Scientist: The site on the ribosomal processing cysteine protease Prp, from unclassified Bacillota, is largely helical and mixes nonpolar side chains with polar and charged ones. How does a minibinder cover the greasy parts without stranding the polar groups?

The target sequence is: MITVEVFRGADGRIRGFRAQGHAGYGEYGNDIVCAAVSAITQTAVLGLLRHLELPVRLKQADGYLECLLSDDERSQGQAAQSVLATMVLGLQEVQRQYPERVRVRYAVPVPNKAGAAAQARV

The 70-residue starting binder is: SSNYKSWEDVGKVHEKYAKGKSIEELFKDKEYLKALEKAYEELAKKSPVAKAMLELVRAALKKVEKEEKS

Predicted starting complex, target first:
Amino acid sequence: MITVEVFRGADGRIRGFRAQGHAGYGEYGNDIVCAAVSAITQTAVLGLLRHLELPVRLKQADGYLECLLSDDERSQGQAAQSVLATMVLGLQEVQRQYPERVRVRYAVPVPNKAGAAAQARV
Amino acid sequence: SSNYKSWEDVGKVHEKYAKGKSIEELFKDKEYLKALEKAYEELAKKSPVAKAMLELVRAALKKVEKEEKS
């Protein structure tokens, strides 16, 4: 089961996400859903980092990707929210096709504290 | 029935290029971004979400190409 937690504050704004489950390399047919989820989430991170040039906190490990936005006005602005909303819609398309493999849900925001800046700033 | 093999195709591109690379390395890999663009172009014919994702990839690709030209 791949779980994507979308961190959404009381104001409805997405503060980040955490994708976890099995996203490691395996037999091609066994990892197709993981690969699709990874591509969608990393496309969203690409948009935040390369297109919008926003500072994000990333944590990546085997089967784990976490992306936390800063609290500043640009990071909470309409452009970043559109990228993240698009990501959620794409994940929901995959969930609809593989409901036993993918779960997308909203969760309480994780504190964005004591952190280094995002690594992939321009 | 659905052509969700196209999300599979996007995933295949990611899997092919992501092995042994950090996110930062991938996002600067022009071959990865071009392959990703091609997969999203096909899916964008059927998915408005994929069309929006394609725009993100194209913006990133323009940035990589600008950085490589001298």
């Amino acid at each position: 089961m791949i779980t994507v937690e979308v961190f959404r504050g009381a104001d409805g704004r997405i503060r980040g996400f955490r994708a976890q489950g099995h996203a490691g390399y395996g037999e091609y047919g066994n990892d197709i859903v993981c690969a699709a989820v990874s591509a969608i989430t990393q496309t969203a991170v690409l948009g935040l980092l390369r297109h919008l040039e926003l500072p994000v906190r990333l944590k990546q490990a085997d089967g784990y990707l976490e992306c936390l936005l800063s609290d500043d006005e640009r990071s909470q602005g309409q452009a970043a929210q559109s990228v993240l909303a698009t990501m959620v819609l794409g994940l929901q398309e995959v969930q609809r096709q593989y409901p036993e493999r993918v779960r997308v849900r909203y969760a309480v925001p994780v504190p964005n504290k004591a952190g280094a800046a995002a690594q992939a700033r321009v | 029935s659905s052509n969700y093999k196209s999300w599979e195709d996007v995933g295949k591109v990611h899997e092919k290029y992501a092995k042994g690379k950090s996110i930062e390395e991938l996002f600067k890999d022009k071959e990865y971004l071009k392959a990703l663009e091609k997969a999203y172009e096909e899916l964008a014919k059927k998915s408005p979400v994929a069309k929006a994702m394609l725009e993100l990839v194209r913006a990133a690709l323009k940035k990589v190409e600008k950085e490589e030209k001298s």

Colleague: Every structure and binding outcome here is predicted, and none is measured. At the start, binder W7 lies against target I40, G90 and V94, binder F27 covers the area around target L46, and binder Y40 hydrogen-bonds to target T43. Each candidate is compared with the incumbent, the best design so far.

Scientist: What does K12E/E24Y/A60K/K63P do?

Colleague: Predicted binding is greatly reduced, and no reliable pose emerges. Proline may disrupt the binder's fourth helix, and it removes K63's salt bridge to target E53, but four simultaneous substitutions obscure the cause.

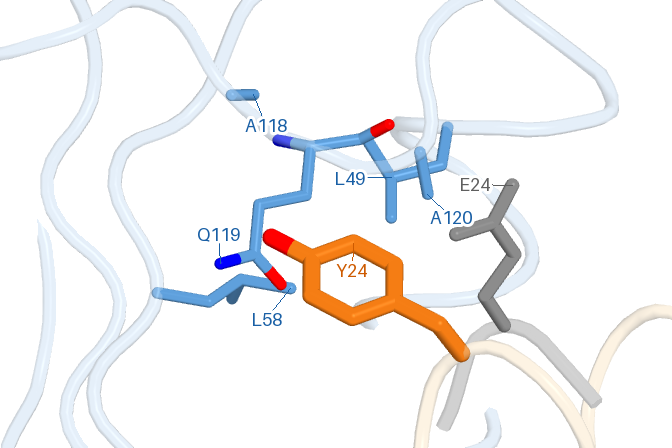
E24Y overlaid on the earlier pose near target L49 and L58, with the old side chain gray, the new one orange and target residues blue. Only one of the repeated predictions is pictured each time, with dashes for its possible hydrogen bonds; a bond that most other predictions lack is treated as absent in the text.

Scientist: And S47H alone?

Colleague: It is a poorer predicted binder. The binder's loop serine grazes target E93, whereas histidine grazes Q97. Binder W7 also loses its hydrogen bond to E93, so the larger ring may unsettle this corner.

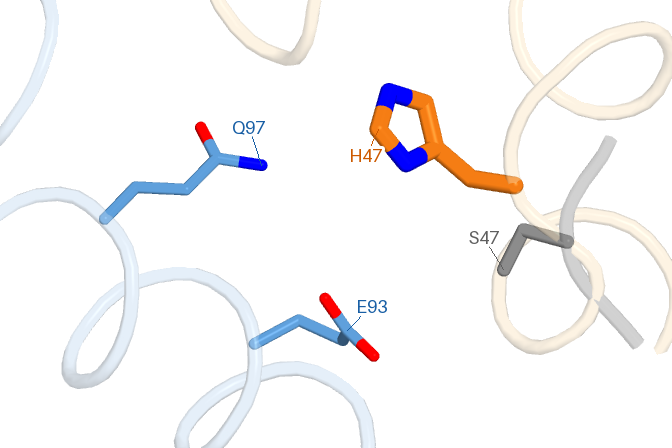
S47H beside target E93 and Q97.

Scientist: How does F27N fare?

Colleague: Predicted affinity rises, making this the incumbent. In the binder's second helix, phenylalanine touches target Q42, V45, L46, L49 and R50. Asparagine keeps L46 and R50 and hydrogen-bonds to Q42, while binder I23 gains a backbone hydrogen bond to target Q60. These polar contacts may outweigh the lost packing.

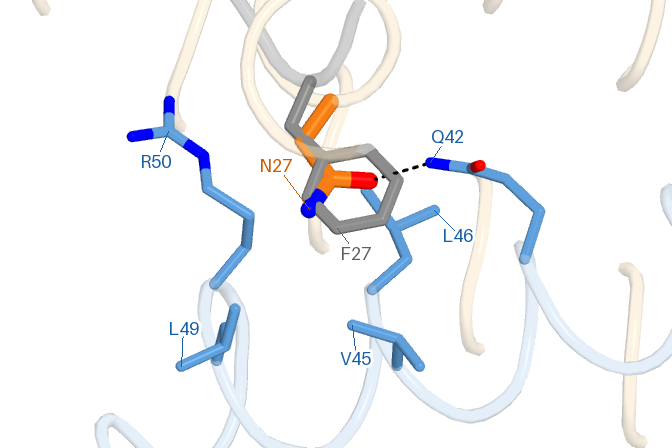
F27N among target Q42, V45, L46, L49 and R50.

Scientist: What about K12E/E24V/A52L/L56V?

Colleague: Predicted binding drops sharply, with no trustworthy placement. Binder L56 normally rests on target T43, G47 and V83, and A52 skims T86. Shortening one while enlarging the other could spoil the fourth helix's fit, though neither is isolated.

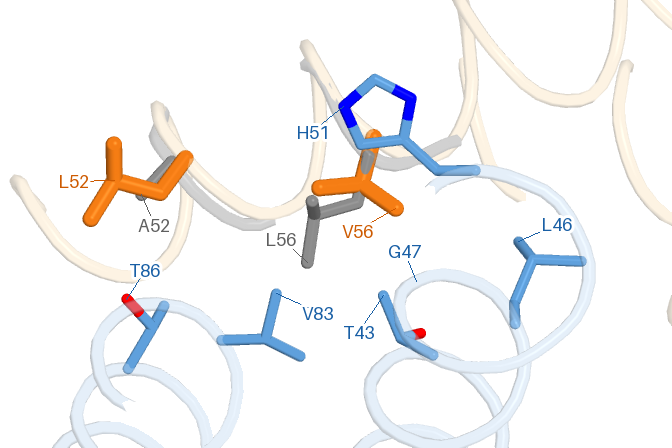
L56V and A52L overlaid on the earlier pose near target T43, G47, V83 and T86.

Scientist: And K12E/H14R/Y32W/M53L?

Colleague: This is a much poorer predicted binder, with an uncertain pose. All four positions touch the target in the incumbent: K12 at I32, H14 at S38, A39 and Q42, Y32 at Q42, and M53 at T43 and T86. Any could be responsible.

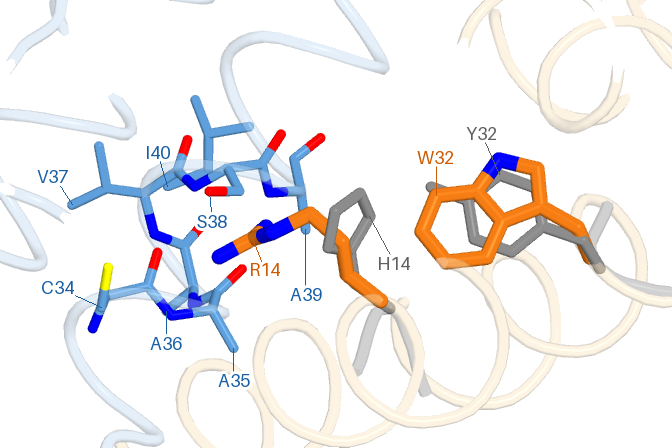
H14R and Y32W overlaid on the earlier pose near target A35, S38 and A39.

Scientist: What happens with N27Y/Y32F/Y40R/A52V?

Colleague: The set is predicted to impair binding severely, leaving no dependable model of the complex. It replaces binder N27 and Y40, the hydrogen-bond partners of target Q42 and T43, which may contribute.

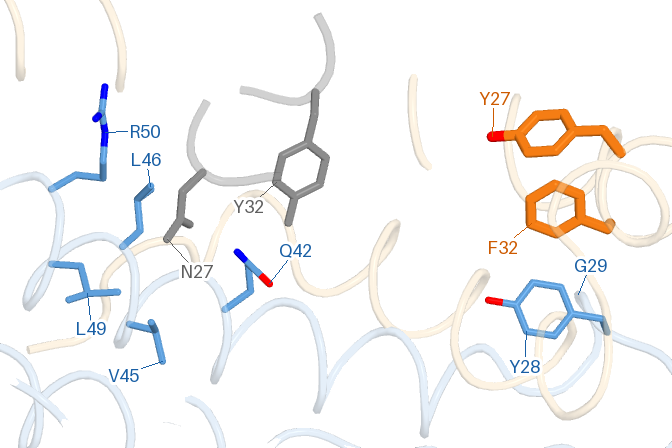
N27Y and Y32F overlaid on the earlier pose near target Q42, L46 and R50.

Scientist: And Y40H/S47G/V49M/M53N?

Colleague: Predicted affinity falls steeply, and the pose is unresolved. Binder Y40 and M53 both cover target T43, while V49 meets L89 and E93. Shorter, more polar side chains at 40 and 53 might leave that surface poorly covered.

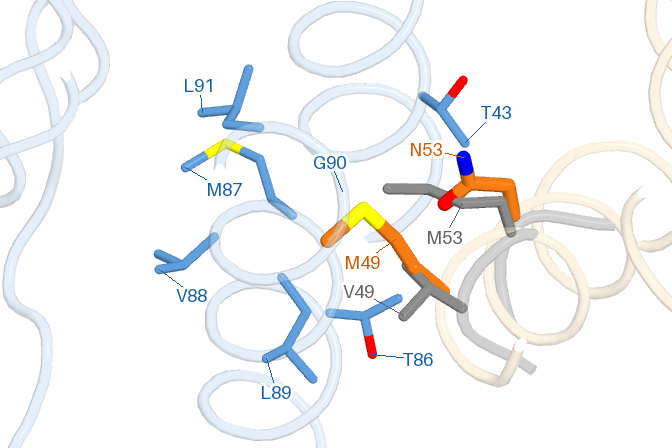
V49M and M53N overlaid on the earlier pose near target T43, T86 and L89.

Scientist: What does L56H do by itself?

Colleague: Predicted binding is greatly reduced, with no convincing pose. In this background, a polar ring apparently cannot replace the binder leucine against target T43, G47 and V83.

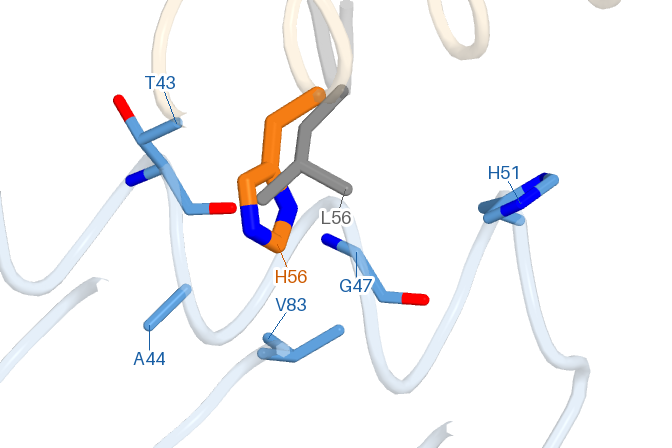
L56H overlaid on the earlier pose near target T43, G47, H51 and V83.

Scientist: How about G11V/E15F/A60I/K63Q?

Colleague: It is a far poorer predicted binder and cannot be placed reliably. Binder G11 lies near target I32, A35 and A36, and A60 against L46 and R50, so branched replacements may crowd them. E15's hydrogen bond to the target G29 backbone and K63's salt bridge are also removed.

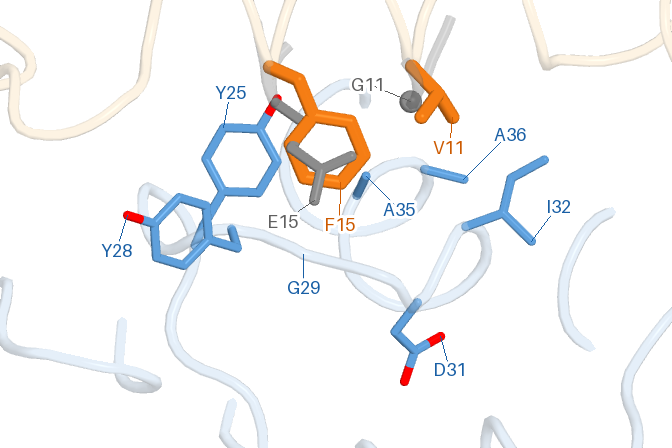
E15F and G11V near target Y28, G29, I32 and A35.

Scientist: And E8A/H14Y/E15A/N27F?

Colleague: Predicted binding is essentially unchanged, so the incumbent stays. The alanines give up hydrogen bonds to target Y98 and G29, while binder Y14 gains one to Q60 and F27 regains V45 and L49. Gains and losses may cancel.

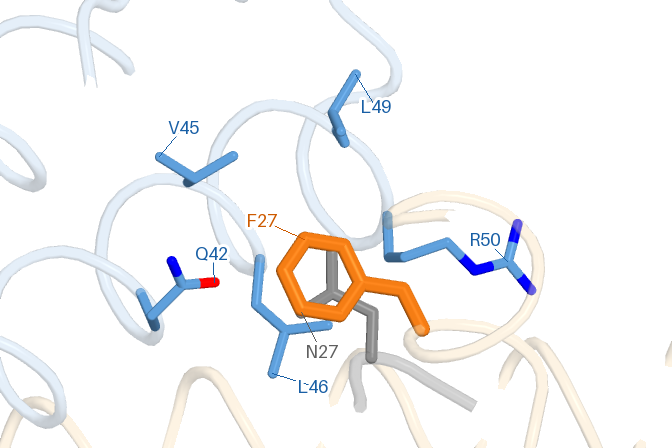
N27F facing target V45, L46, L49 and R50.

Scientist: What about E15A/N27F/S47N/L56H?

Colleague: Predicted binding is improved, and all four carry forward in the new incumbent. Binder N47 hydrogen-bonds to target E93, which serine only brushes. H56 keeps G47 and trades packing on T43 and V83 for a hydrogen bond to target H51. F27 recovers its broad footprint, while A15 only grazes Y28 and A35. No substitution earns sole credit, and since L56H alone is predicted to impair binding, its effect seems to depend on context.

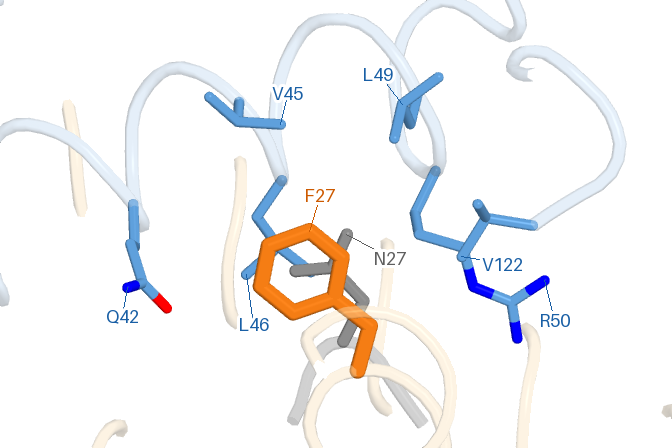
N27F with target Q42, V45, L46, L49 and R50.

Scientist: From there, what does H14F/E24A/N47S/H56N give?

Colleague: Predicted affinity holds about level, and the incumbent remains. Binder F14 keeps histidine's contacts with target S38, A39 and Q42, and N56 preserves the hydrogen bond to H51. Position 24 stays clear of the target. Serine loses the bond to E93, so that bond appears dispensable in this combination.

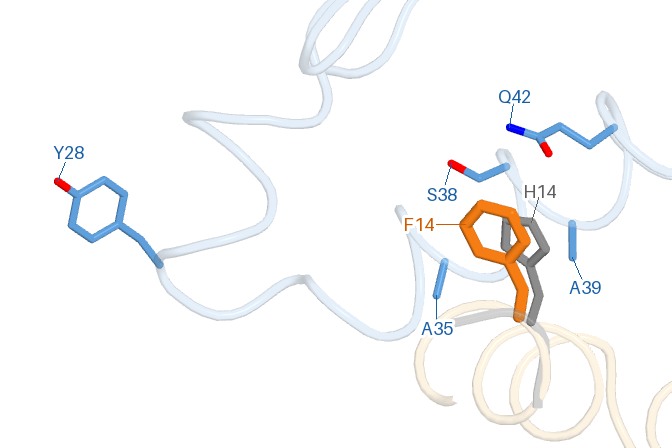
H14F against target S38, A39 and Q42.

Scientist: And Y40I?

Colleague: Predicted affinity falls a long way. Tyrosine in the binder's third helix both packs against target T43 and hydrogen-bonds to it, whereas isoleucine scarcely reaches it. This spot probably needs the length, the hydroxyl or both.

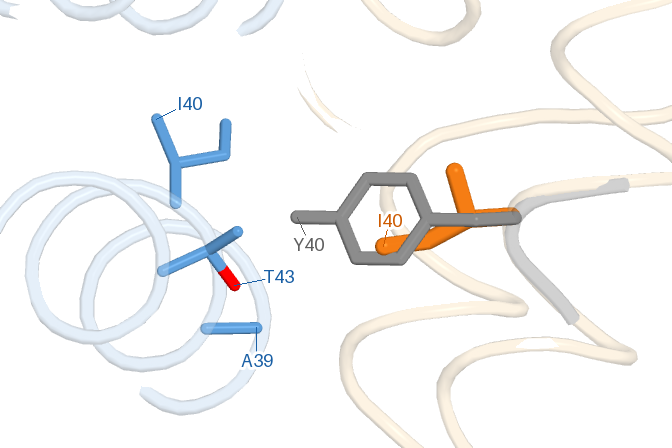
Y40I near target A39, I40 and T43.

Scientist: What about L36Y, in the same helix?

Colleague: It is predicted to impair binding heavily, and no credible pose remains. Binder L36 only skims target T43. Tyrosine may crowd the interface or disturb the binder's own packing, but the contacts cannot tell us which.

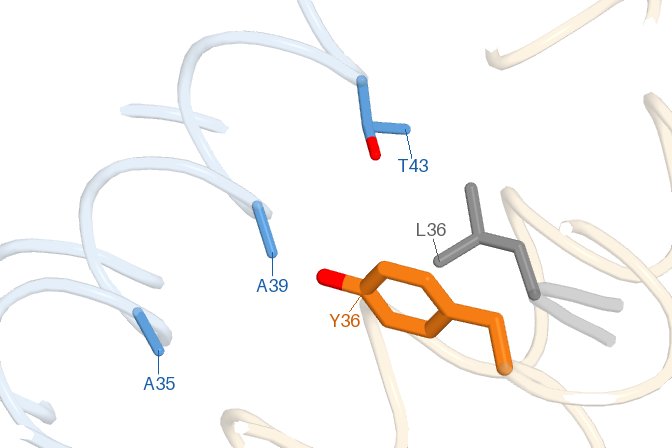
L36Y near target A35, A39 and T43.

Scientist: And L33F?

Colleague: Predicted binding is much the same, so it is not retained. Both binder side chains rest on target L46, suggesting that either hydrophobic shape serves.

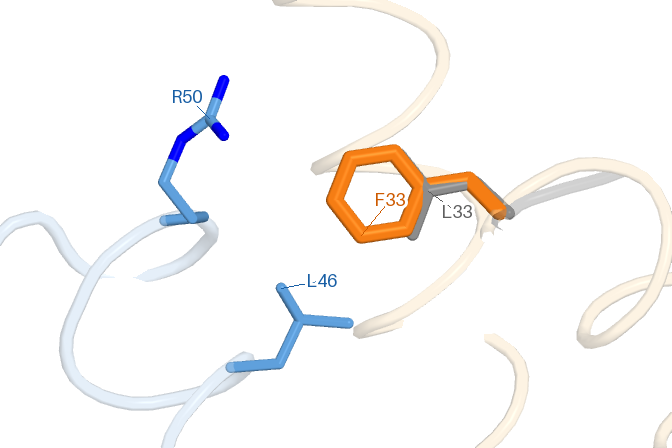
L33F beside target L46 and R50.

Scientist: How does S1D/K12R/E55Q/K63R compare?

Colleague: There is no clear change in predicted affinity, and the incumbent stands. Binder D1 makes no lasting contact, R12 keeps target I32, and Q55 engages H51 more fully than glutamate. Like lysine, R63 pairs with target E53 while sitting near the similarly charged R50, so the charge pattern there is preserved.

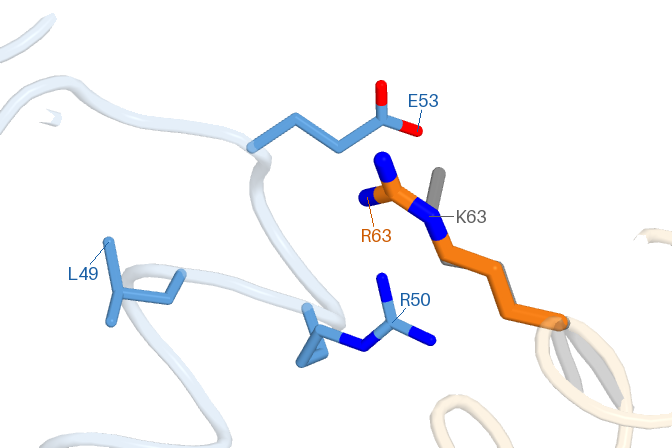
K63R near target R50 and E53.

Scientist: What does F27W do?

Colleague: It is an equivalent predicted binder and is not adopted. Tryptophan keeps target L46, L49 and R50 but loses Q42 and V45. Binder I23 picks up V45 and a backbone hydrogen bond to Q60, perhaps compensating.

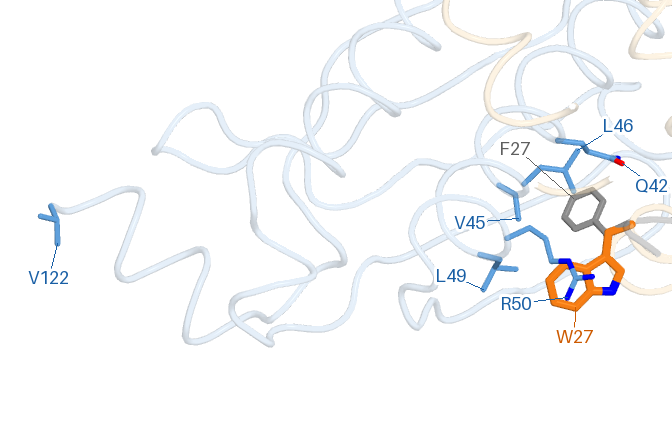
F27W among target Q42, V45, L46, L49 and R50.

Scientist: And N47H?

Colleague: Predicted binding is greatly reduced. Binder H47 hydrogen-bonds to target E93 just as asparagine does, so the contacts do not explain the drop. Together with S47H, it suggests that this loop accommodates the ring poorly.

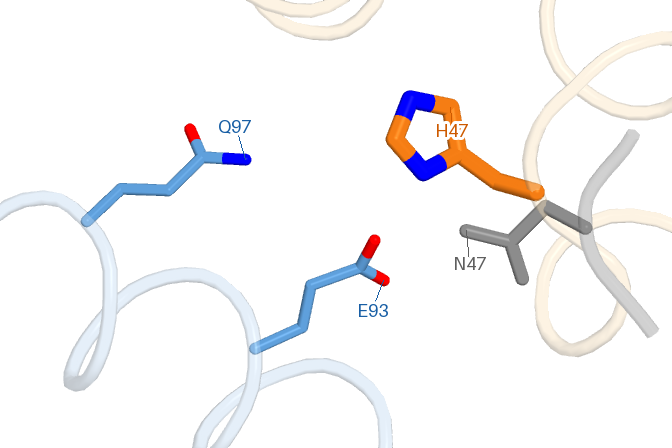
N47H beside target E93 and Q97.

Scientist: What about K12I/H14Y/H56T/A60F?

Colleague: Predicted affinity falls markedly. Binder I12 keeps target I32, Y14 adds contact with A35 and a hydrogen bond to Q42, and F60 still meets L46 and R50. T56 shifts onto T43 and L46, losing G47 and the bond to H51. That loss or the bulk at 60 could matter, but neither is isolated.

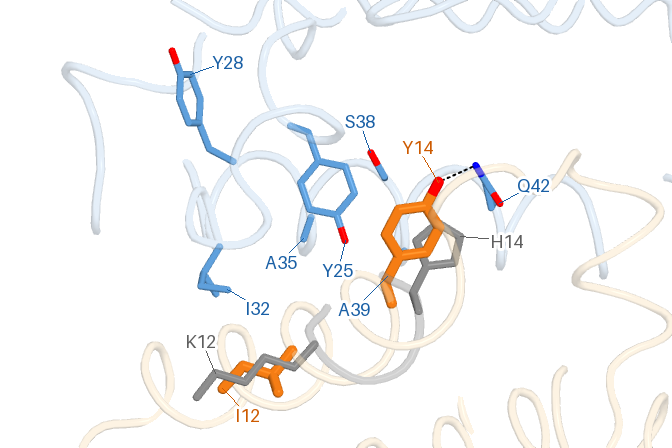
H14Y and K12I near target I32, A35, S38, A39 and Q42.

Scientist: Which design comes out best overall?

Colleague: The incumbent from E15A/N27F/S47N/L56H, a far better predicted binder than the start, with a confidently modelled interface. Because position 27 returns to phenylalanine, the net change is E15A/S47N/L56H.

Its sequence is: SSNYKSWEDVGKVHAKYAKGKSIEELFKDKEYLKALEKAYEELAKKNPVAKAMLEHVRAALKKVEKEEKS

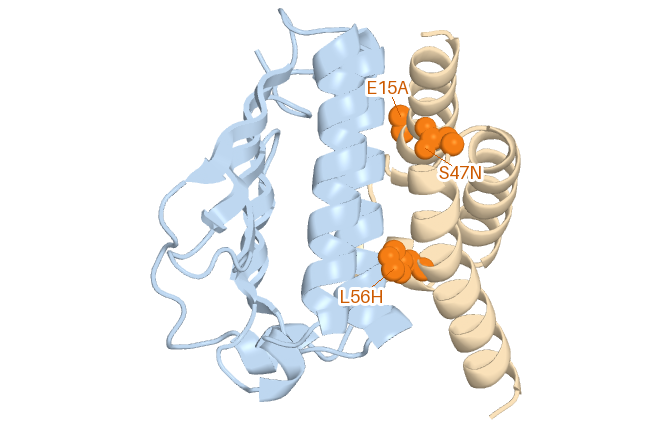
The final complex, with the target pale blue, the binder pale orange and side chains that differ from the start as orange spheres.

Scientist: So what does this target want from a binder?

Colleague: The predictions favor hydrophobic cover edged with hydrogen bonds. Binder W7 covers target I40, G90 and V94 and bonds to E93, while V49 and M53 pack nearby, though none of these is varied alone. Around target L46, position 33 takes leucine or phenylalanine, and 27 takes phenylalanine or tryptophan, with asparagine favored in the starting background. Position 14 offers a ring to target S38, A39 and Q42, and Y40 has the clearest individual support, at target T43.

Among polar contacts, the predictions favor asparagine or serine at binder 47 near target E93, lysine or arginine at 63 for E53, and, in the final background, a hydrogen-bond partner for target H51 at 56. They disfavor histidine at 47, tyrosine at 36 and isoleucine at 40. K12E and larger residues at 11, 52 and 60 appear only in combinations with much weaker predicted binding, so they warrant caution without being individually to blame.